# Swapping side chains on a minibinder for a plasmid stabilization system protein

The target is a plasmid stabilization system protein, or possibly one domain of it, from an unclassified member of Candidatus Peregrinibacteria.

Target sequence: MDKIQKFLLKLNTANRITLLEALNDVKALNLEKYDIKQLQGFRSIFRLRKGKIRIIFRKDGDIGTLLDISYRKDAYRK

The binder is a helical miniprotein of 83 residues.

Starting sequence: EEEDEDKERLMEILLRMYRAARKNKKSAKELIRFLKILEEETDNPELRKVIRAFIKEFTDYAKTGKLDEKKLKKLFNMFEDLI

Folding the sequences together gives this model.
């Protein structure tokens, strides 16, 4: 919660709106417009991609539980 | 060779939470909660053992105020190798 609020404050308005929409969609499991993958080796943990936004979440029945939010940076290495 | 971005992200999350956990007990509890989710969800028993060892180290931190840095570095390496 506190981490999410701090992360939002660092974003420009357009990216903040995109992130807030993605967060709501994850919580409701409205995932069809996103690039979704299961984290290999973990049964119910998934990764959402939207532009530079990355969200790690767990599917808990009909609800998505947020585990982490980050902003992709270009690869630092290789 | 395409980089495994998802596994790299998981390692980044763990490292960030570890650094925060060293600063205060609230952050340590958040890390323990995250690790318990990974323990529950993993299908690899060797990874589960490493995760349990992480949980134990931070639980002991609440009792002693001290972290075993060498052991934690070893556990990080084992975690990365197993995912």

The target's site is mostly strands and an adjoining loop. The strands carry basic Arg47, Arg49, Arg54 and Arg58, nonpolar Ile45, Ile56 and Leu67, and acidic Asp68, while the loop presents Phe42. The binder approaches mainly with its first two helices and the loop after them.

Every structure and outcome here is a computer's prediction, with no experiment behind it. Each variant is made from, and compared with, the best design so far, called the template. Swapped residues always belong to the binder.

## Aspartate in place of Glu5, glutamine in place of Leu38

Glu5, on helix 1, forms a salt bridge with target Arg49, and Leu38, on helix 2, rests against target Phe42. This variant is expected to be a much weaker binder, and it cannot be placed reliably on the target. A shorter acid may miss the arginine, and an amide may suit the aromatic ring poorly.

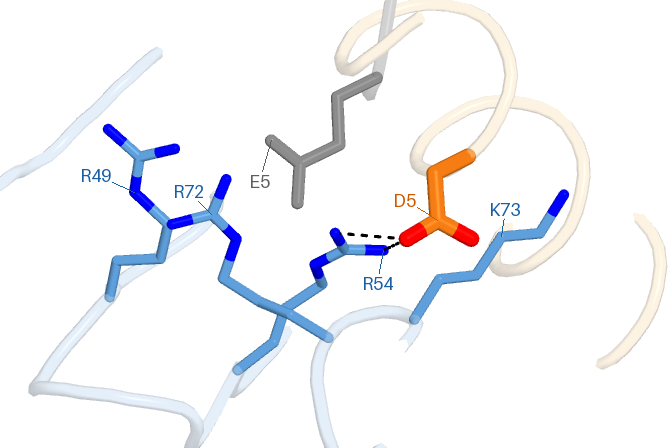
Aspartate in place of Glu5 near target Arg49 and Arg54, with the old side chain gray, the new one orange and target residues blue. The close-ups each come from a single predicted structure, whose polar contacts are dashed; only those that persist from model to model count as bonds in the text.

## Histidine in place of Glu3, glutamate in place of Asp43

Glu3, on helix 1, has no lasting partner. Asp43, in the loop, lies against target Gly41, and their backbones share a hydrogen bond. Predicted affinity rises, and the variant becomes the template. His3 reaches target Gln40, while Glu43 keeps the Gly41 contacts and extends to target Arg43. Either added contact could explain the gain.

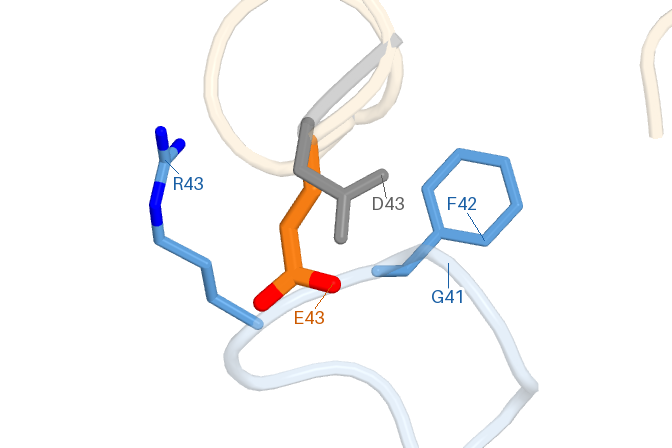
Glutamate in place of Asp43, with target Gly41, Phe42 and Arg43.

## Aspartate in place of Glu8, valine in place of Phe34

Glu8, on helix 1, makes no consistent contact, and Phe34, on helix 2, only grazes target Leu67. The pair is predicted to be harmful. Contacts at both positions hardly change and do not explain why. Both replacements favor helices less, which might matter.

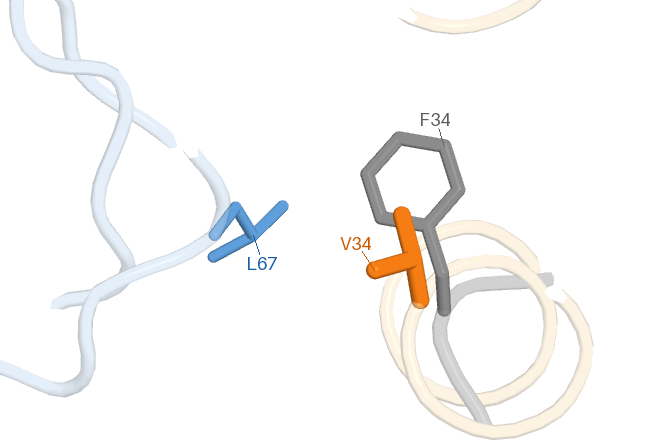
Valine in place of Phe34, beside target Leu67.

## Serine in place of Ile13

Ile13, on helix 1, presses a nonpolar side chain against target Asp68. With serine, the design is predicted to bind more tightly and takes over as the template. Ser13 hydrogen-bonds to Asp68, and binder Met17 now touches that residue too. A carboxylate is costly to cover without a polar partner, which the hydroxyl probably supplies.

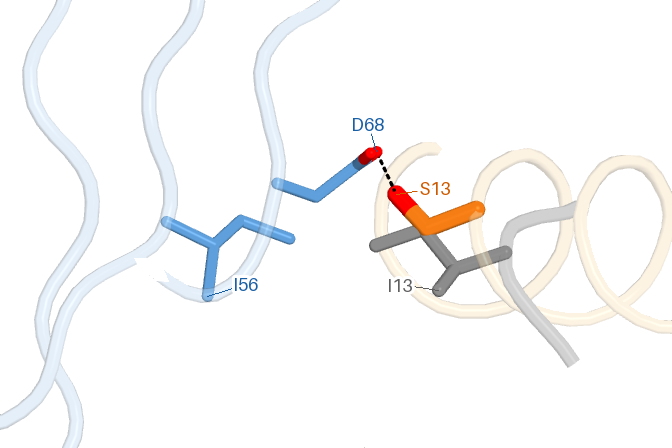
Serine in place of Ile13, with target Ile56 and Asp68.

## Valine in place of His3, tyrosine in place of Glu41

His3 now hydrogen-bonds to target Gln40. Glu41, on helix 2, contacts target Phe42 and Ile45, hydrogen-bonds to the backbone of target Arg43 and Ser44, and pairs with target Arg58. Predicted affinity falls sharply, and no dependable binding arrangement emerges. Valine cannot hydrogen-bond through its side chain, and tyrosine replaces a well-connected charge with bulk, so either could be responsible.

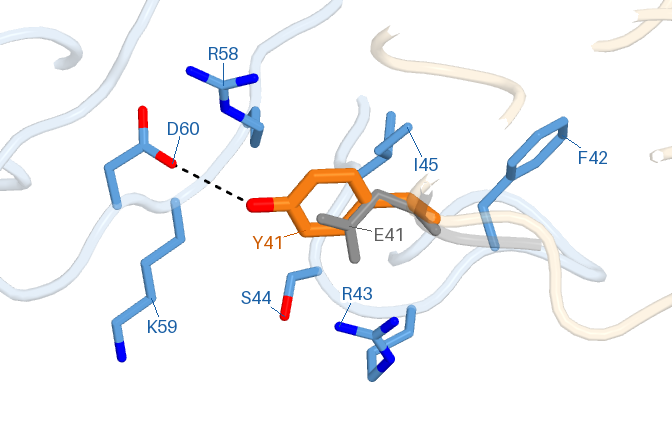
Tyrosine in place of Glu41, with target Phe42, Arg43, Ser44, Ile45 and Arg58.

## Glutamate in place of Asp6, isoleucine in place of Leu38

Asp6, on helix 1, bridges to target Lys37 and Arg47 and touches target Leu39; Leu38 meets target Phe42. The result is expected to be a weaker binder. Ile38 still meets Phe42, but Glu6 loses Lys37, and binder Glu2 loses its salt bridge to Arg47. The longer acid may unsettle this charge network, though isoleucine's different shape could also contribute.

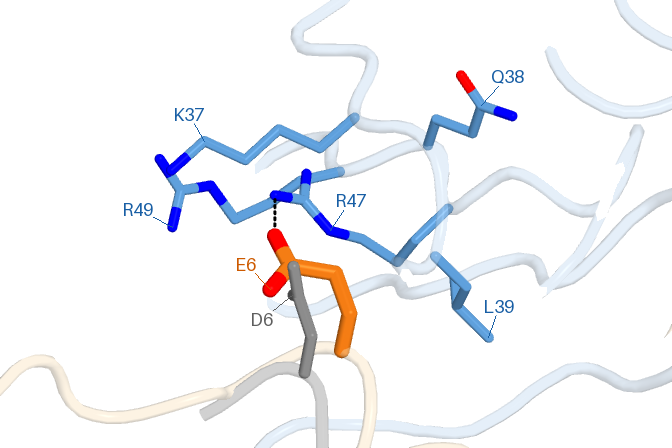
Glutamate in place of Asp6, near target Lys37, Leu39 and Arg47.

## Aspartate in place of Glu5, arginine in place of Phe34

Glu5 pairs with target Arg49, and Phe34 now leans on target Leu67. Together the swaps are predicted to be harmful. Arg34 gains a hydrogen bond to the Leu67 backbone and a salt bridge to target Asp68. However, Asp5 loses Arg49, and binder His3 leaves target Gln40. The losses along helix 1 seem to outweigh the new bonds.

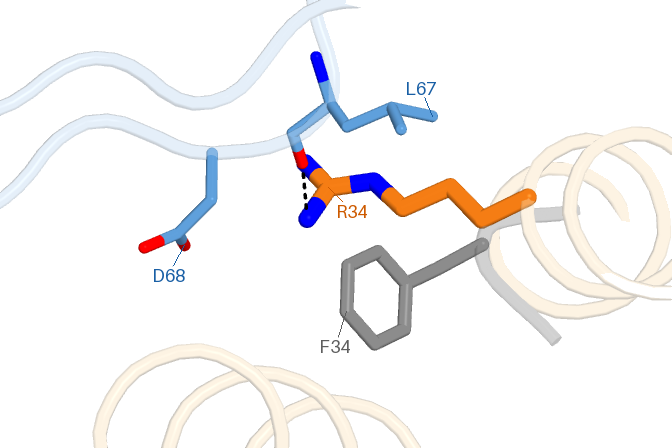
Arginine in place of Phe34, with target Leu67 and Asp68.

## Aspartate in place of Arg9, leucine in place of Thr42

Arg9, on helix 1, sits near the like charge of target Arg54, and Thr42, in the loop, touches target Phe42. The combination is predicted to be harmless, with no clear gain, so the template stays. Asp9 lies against target Arg47 and pairs with target Arg49, while Leu42 keeps Phe42. Meanwhile, binder Glu2 loses Arg47 and binder Leu47 loses Phe42, so gains and losses may cancel.

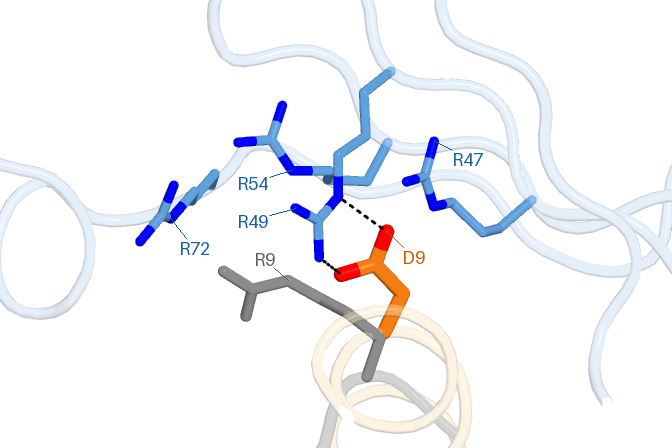
Aspartate in place of Arg9, among target Arg47, Arg49 and Arg54.

## Glutamine in place of Glu41

Glu41 nestles against the target's loop and forms a salt bridge with target Arg58. The glutamine variant is predicted to bind more weakly. Gln41 retains the packing and the hydrogen bonds to the target's backbone, but the salt bridge is gone. Since the two side chains are nearly the same shape, the charge itself appears to matter.

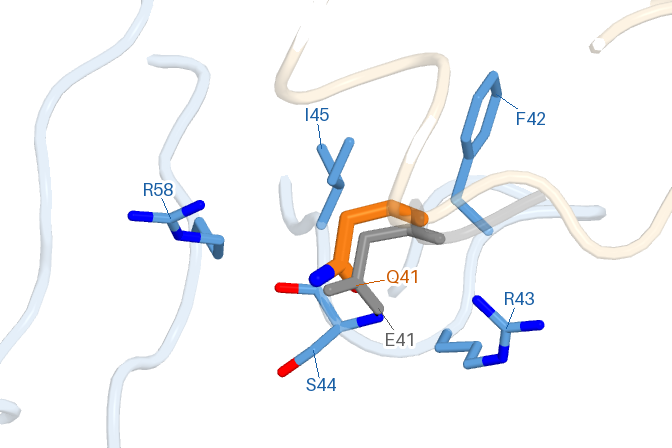
Glutamine in place of Glu41, with target Phe42, Ser44, Ile45 and Arg58.

## Tryptophan in place of Leu38

Leu38 sits against target Phe42. With tryptophan there, predicted affinity falls steeply. Trp38 reaches target Leu39, Ile45 and Ile56 as well as Phe42, yet binder His3 loses target Gln40 and binder Asp6 loses Leu39. The large ring probably pushes helix 1 out of position, a reminder that more contact at one residue need not improve the whole interface.

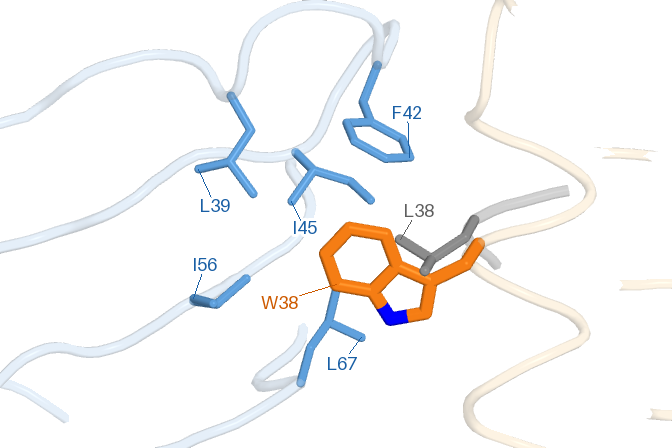
Tryptophan in place of Leu38, with target Leu39, Phe42, Ile45 and Ile56.

## Phenylalanine in place of Glu2, tyrosine in place of Glu5

Glu2, on helix 1, lies near acidic target Asp35 but forms salt bridges with target Lys37, Arg47 and Arg49. Glu5 also pairs with Arg49. A far weaker binder is expected from this variant. Neither ring finds a stable partner, and binder His3 comes away from target Gln40. The acids probably tether this end of the helix to the basic patch.

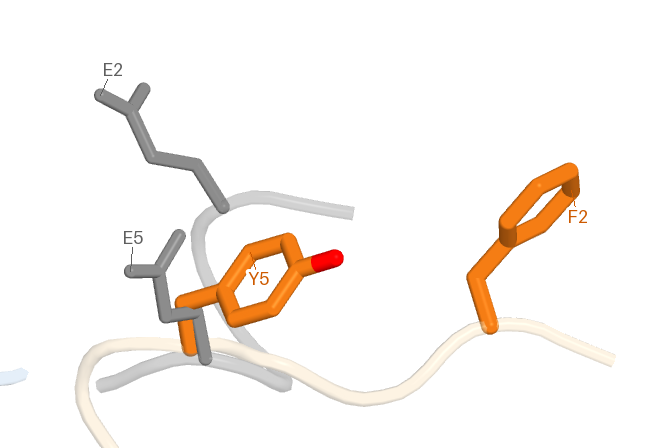
Phenylalanine in place of Glu2 and tyrosine in place of Glu5, with the old binder laid onto the new pose and no target residues drawn.

## Alanine in place of Glu41, leucine in place of Glu43

Glu41 links the target's loop to target Arg58, and Glu43 lies along target Gly41 and Arg43. Predicted affinity falls. Leu43 preserves the contacts at its position, and Ala41 keeps its backbone bond to Arg43, but it loses Arg58 and the hydrogen bond to target Ser44. As with glutamine, the missing carboxylate at 41 is a likely cause.

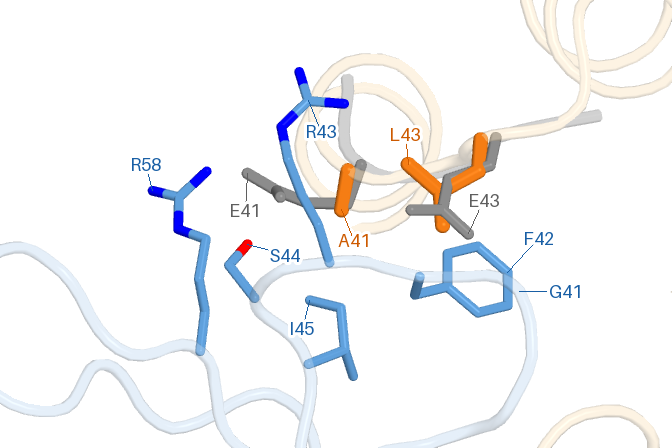
Alanine in place of Glu41 and leucine in place of Glu43, with target Gly41 through Ile45 and Arg58.

## Glutamine in place of Asp6, tryptophan in place of Ile37

Asp6 pairs with target Lys37 and Arg47, while Ile37, on helix 2, fits against target Arg58 and Leu67. These swaps are predicted to be very harmful, leaving the binder's placement uncertain. Glutamine cannot form the salt bridges and tryptophan may be too large, but their effects cannot be separated.

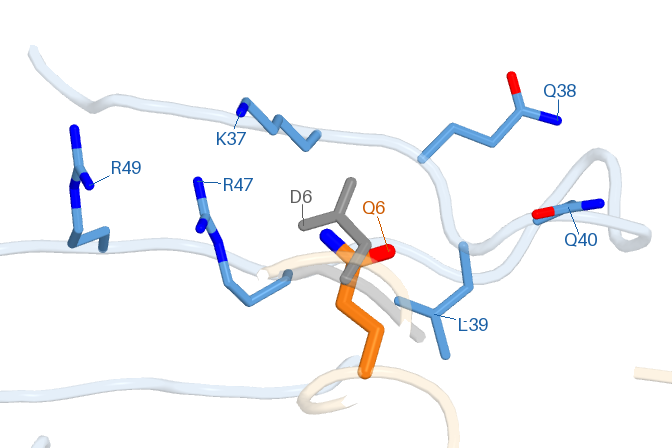
Glutamine in place of Asp6, near target Lys37, Leu39 and Arg47.

## Histidine in place of Arg33, isoleucine in place of Glu41

Arg33, on helix 2, just brushes target Thr65 and Leu66, whereas Glu41 engages the target's loop and Arg58. The variant is predicted to bind far more weakly, with no trustworthy structure of the complex. Suspicion falls on isoleucine, which removes the charge at 41, although histidine may share the blame.

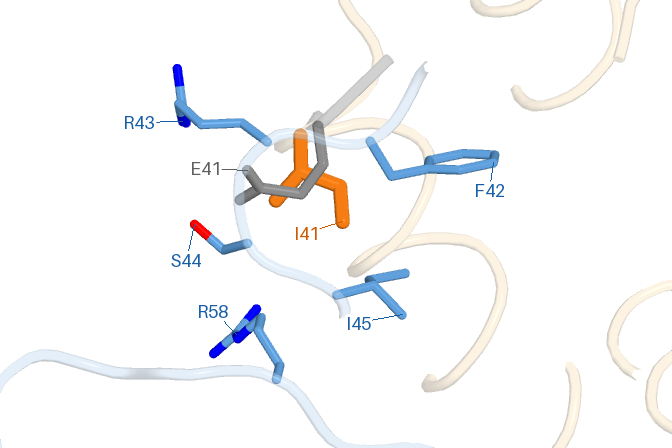
Isoleucine in place of Glu41, with target Phe42, Ser44, Ile45 and Arg58.

## Isoleucine in place of Thr42, methionine in place of Leu47

Thr42 and Leu47, the latter on helix 3, both touch target Phe42. Here the fall in predicted affinity is large. Ile42 stays on the ring, but Met47 has no regular contact. Binder His3 and Glu5 also lose target Gln40 and Arg49, suggesting that repacking around Phe42 shifts helix 1.

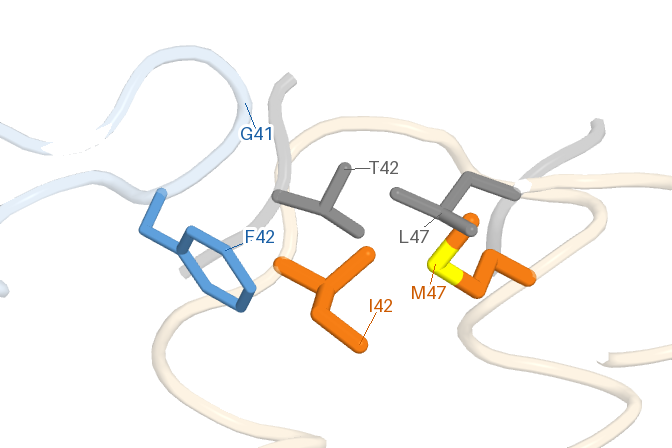
Isoleucine in place of Thr42 and methionine in place of Leu47, with target Gly41 and Phe42.

## Phenylalanine in place of Ile37, arginine in place of Glu43

Ile37 contacts target Arg58 and Leu67, and Glu43 contacts target Gly41 and Arg43. This design is expected to be a much weaker binder, and where it would sit is unclear. The ring may crowd position 37, as tryptophan might, and the new arginine may be repelled by target Arg43.

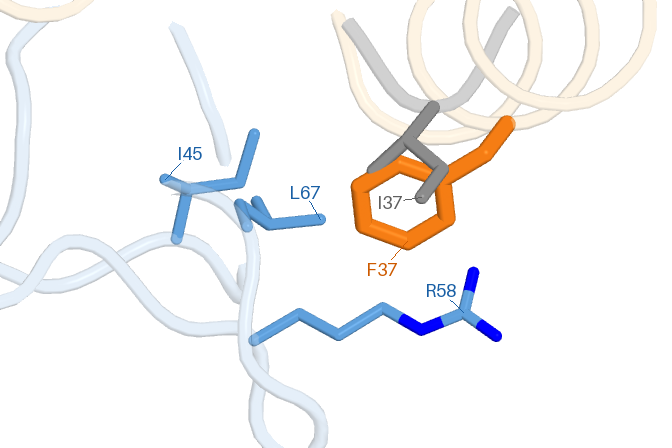
Phenylalanine in place of Ile37, with target Ile45, Arg58 and Leu67.

## Leucine in place of Arg9, alanine in place of Ile37

Arg9 holds its positive charge near target Arg54, and Ile37 touches target Arg58 and Leu67. The pair is predicted to be helpful and is carried forward. Leu9 settles against target Arg47, Arg54 and Ile56, while Ala37 keeps only Leu67. Aspartate at 9 also removed the repulsion, without a net gain in its variant, so leucine's nonpolar packing may matter. Alanine could equally help by relieving crowding.

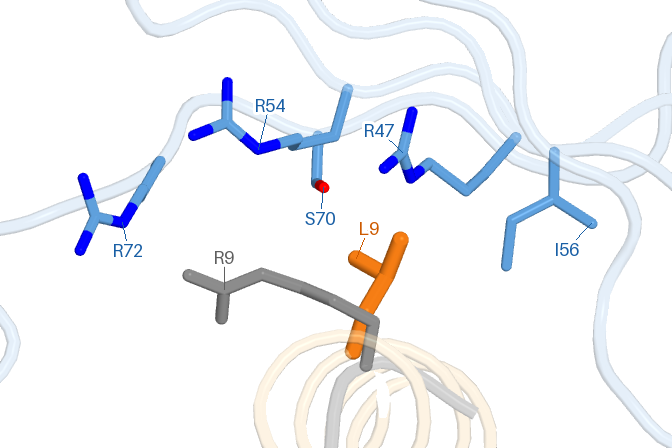
Leucine in place of Arg9, with target Arg47, Arg54 and Ile56.

## The best design

The best design combines His3, Leu9, Ser13, Ala37 and Glu43. Its interface is modelled with confidence, and it is predicted to bind much more tightly than the starting design.

Final sequence: EEHDEDKELLMESLLRMYRAARKNKKSAKELIRFLKALEEETENPELRKVIRAFIKEFTDYAKTGKLDEKKLKKLFNMFEDLI

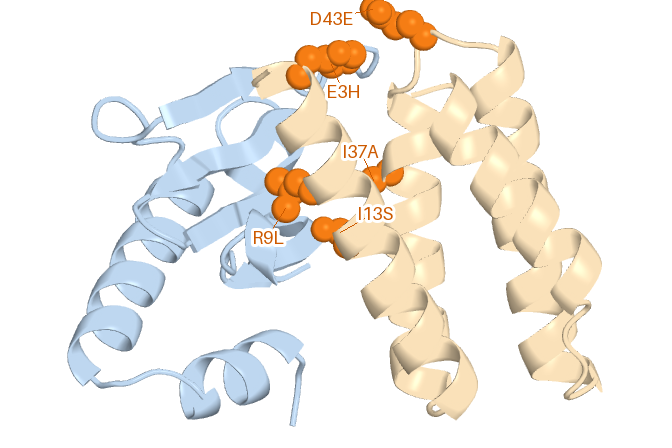
The whole final complex, with the target pale blue, the binder pale orange and side chains that differ from the start as orange spheres.

## What this target wants from a binder

The predictions favor acids facing the target's basic strands: binder Glu2, Glu5 and Asp6 toward target Lys37, Arg47 and Arg49, and binder Glu41 toward target Arg58. Every variant replacing Glu41 loses predicted affinity, even with glutamine alone. Target Asp68 appears to prefer a small hydrogen-bond donor, serine, at binder position 13.

Around target Phe42, the favored design keeps moderately sized side chains: binder Leu10, Leu38, Thr42 and Leu47. Leucine at 9, alanine at 37, histidine at 3 and glutamate at 43 are favored too, though each is tested only as part of a pair.

The predictions argue against tryptophan at 38 and, less directly, against aromatic rings at 37 or 41, shortening Glu5, or removing the acids of helix 1. New local contacts are worth little if they pull that helix away from its partners.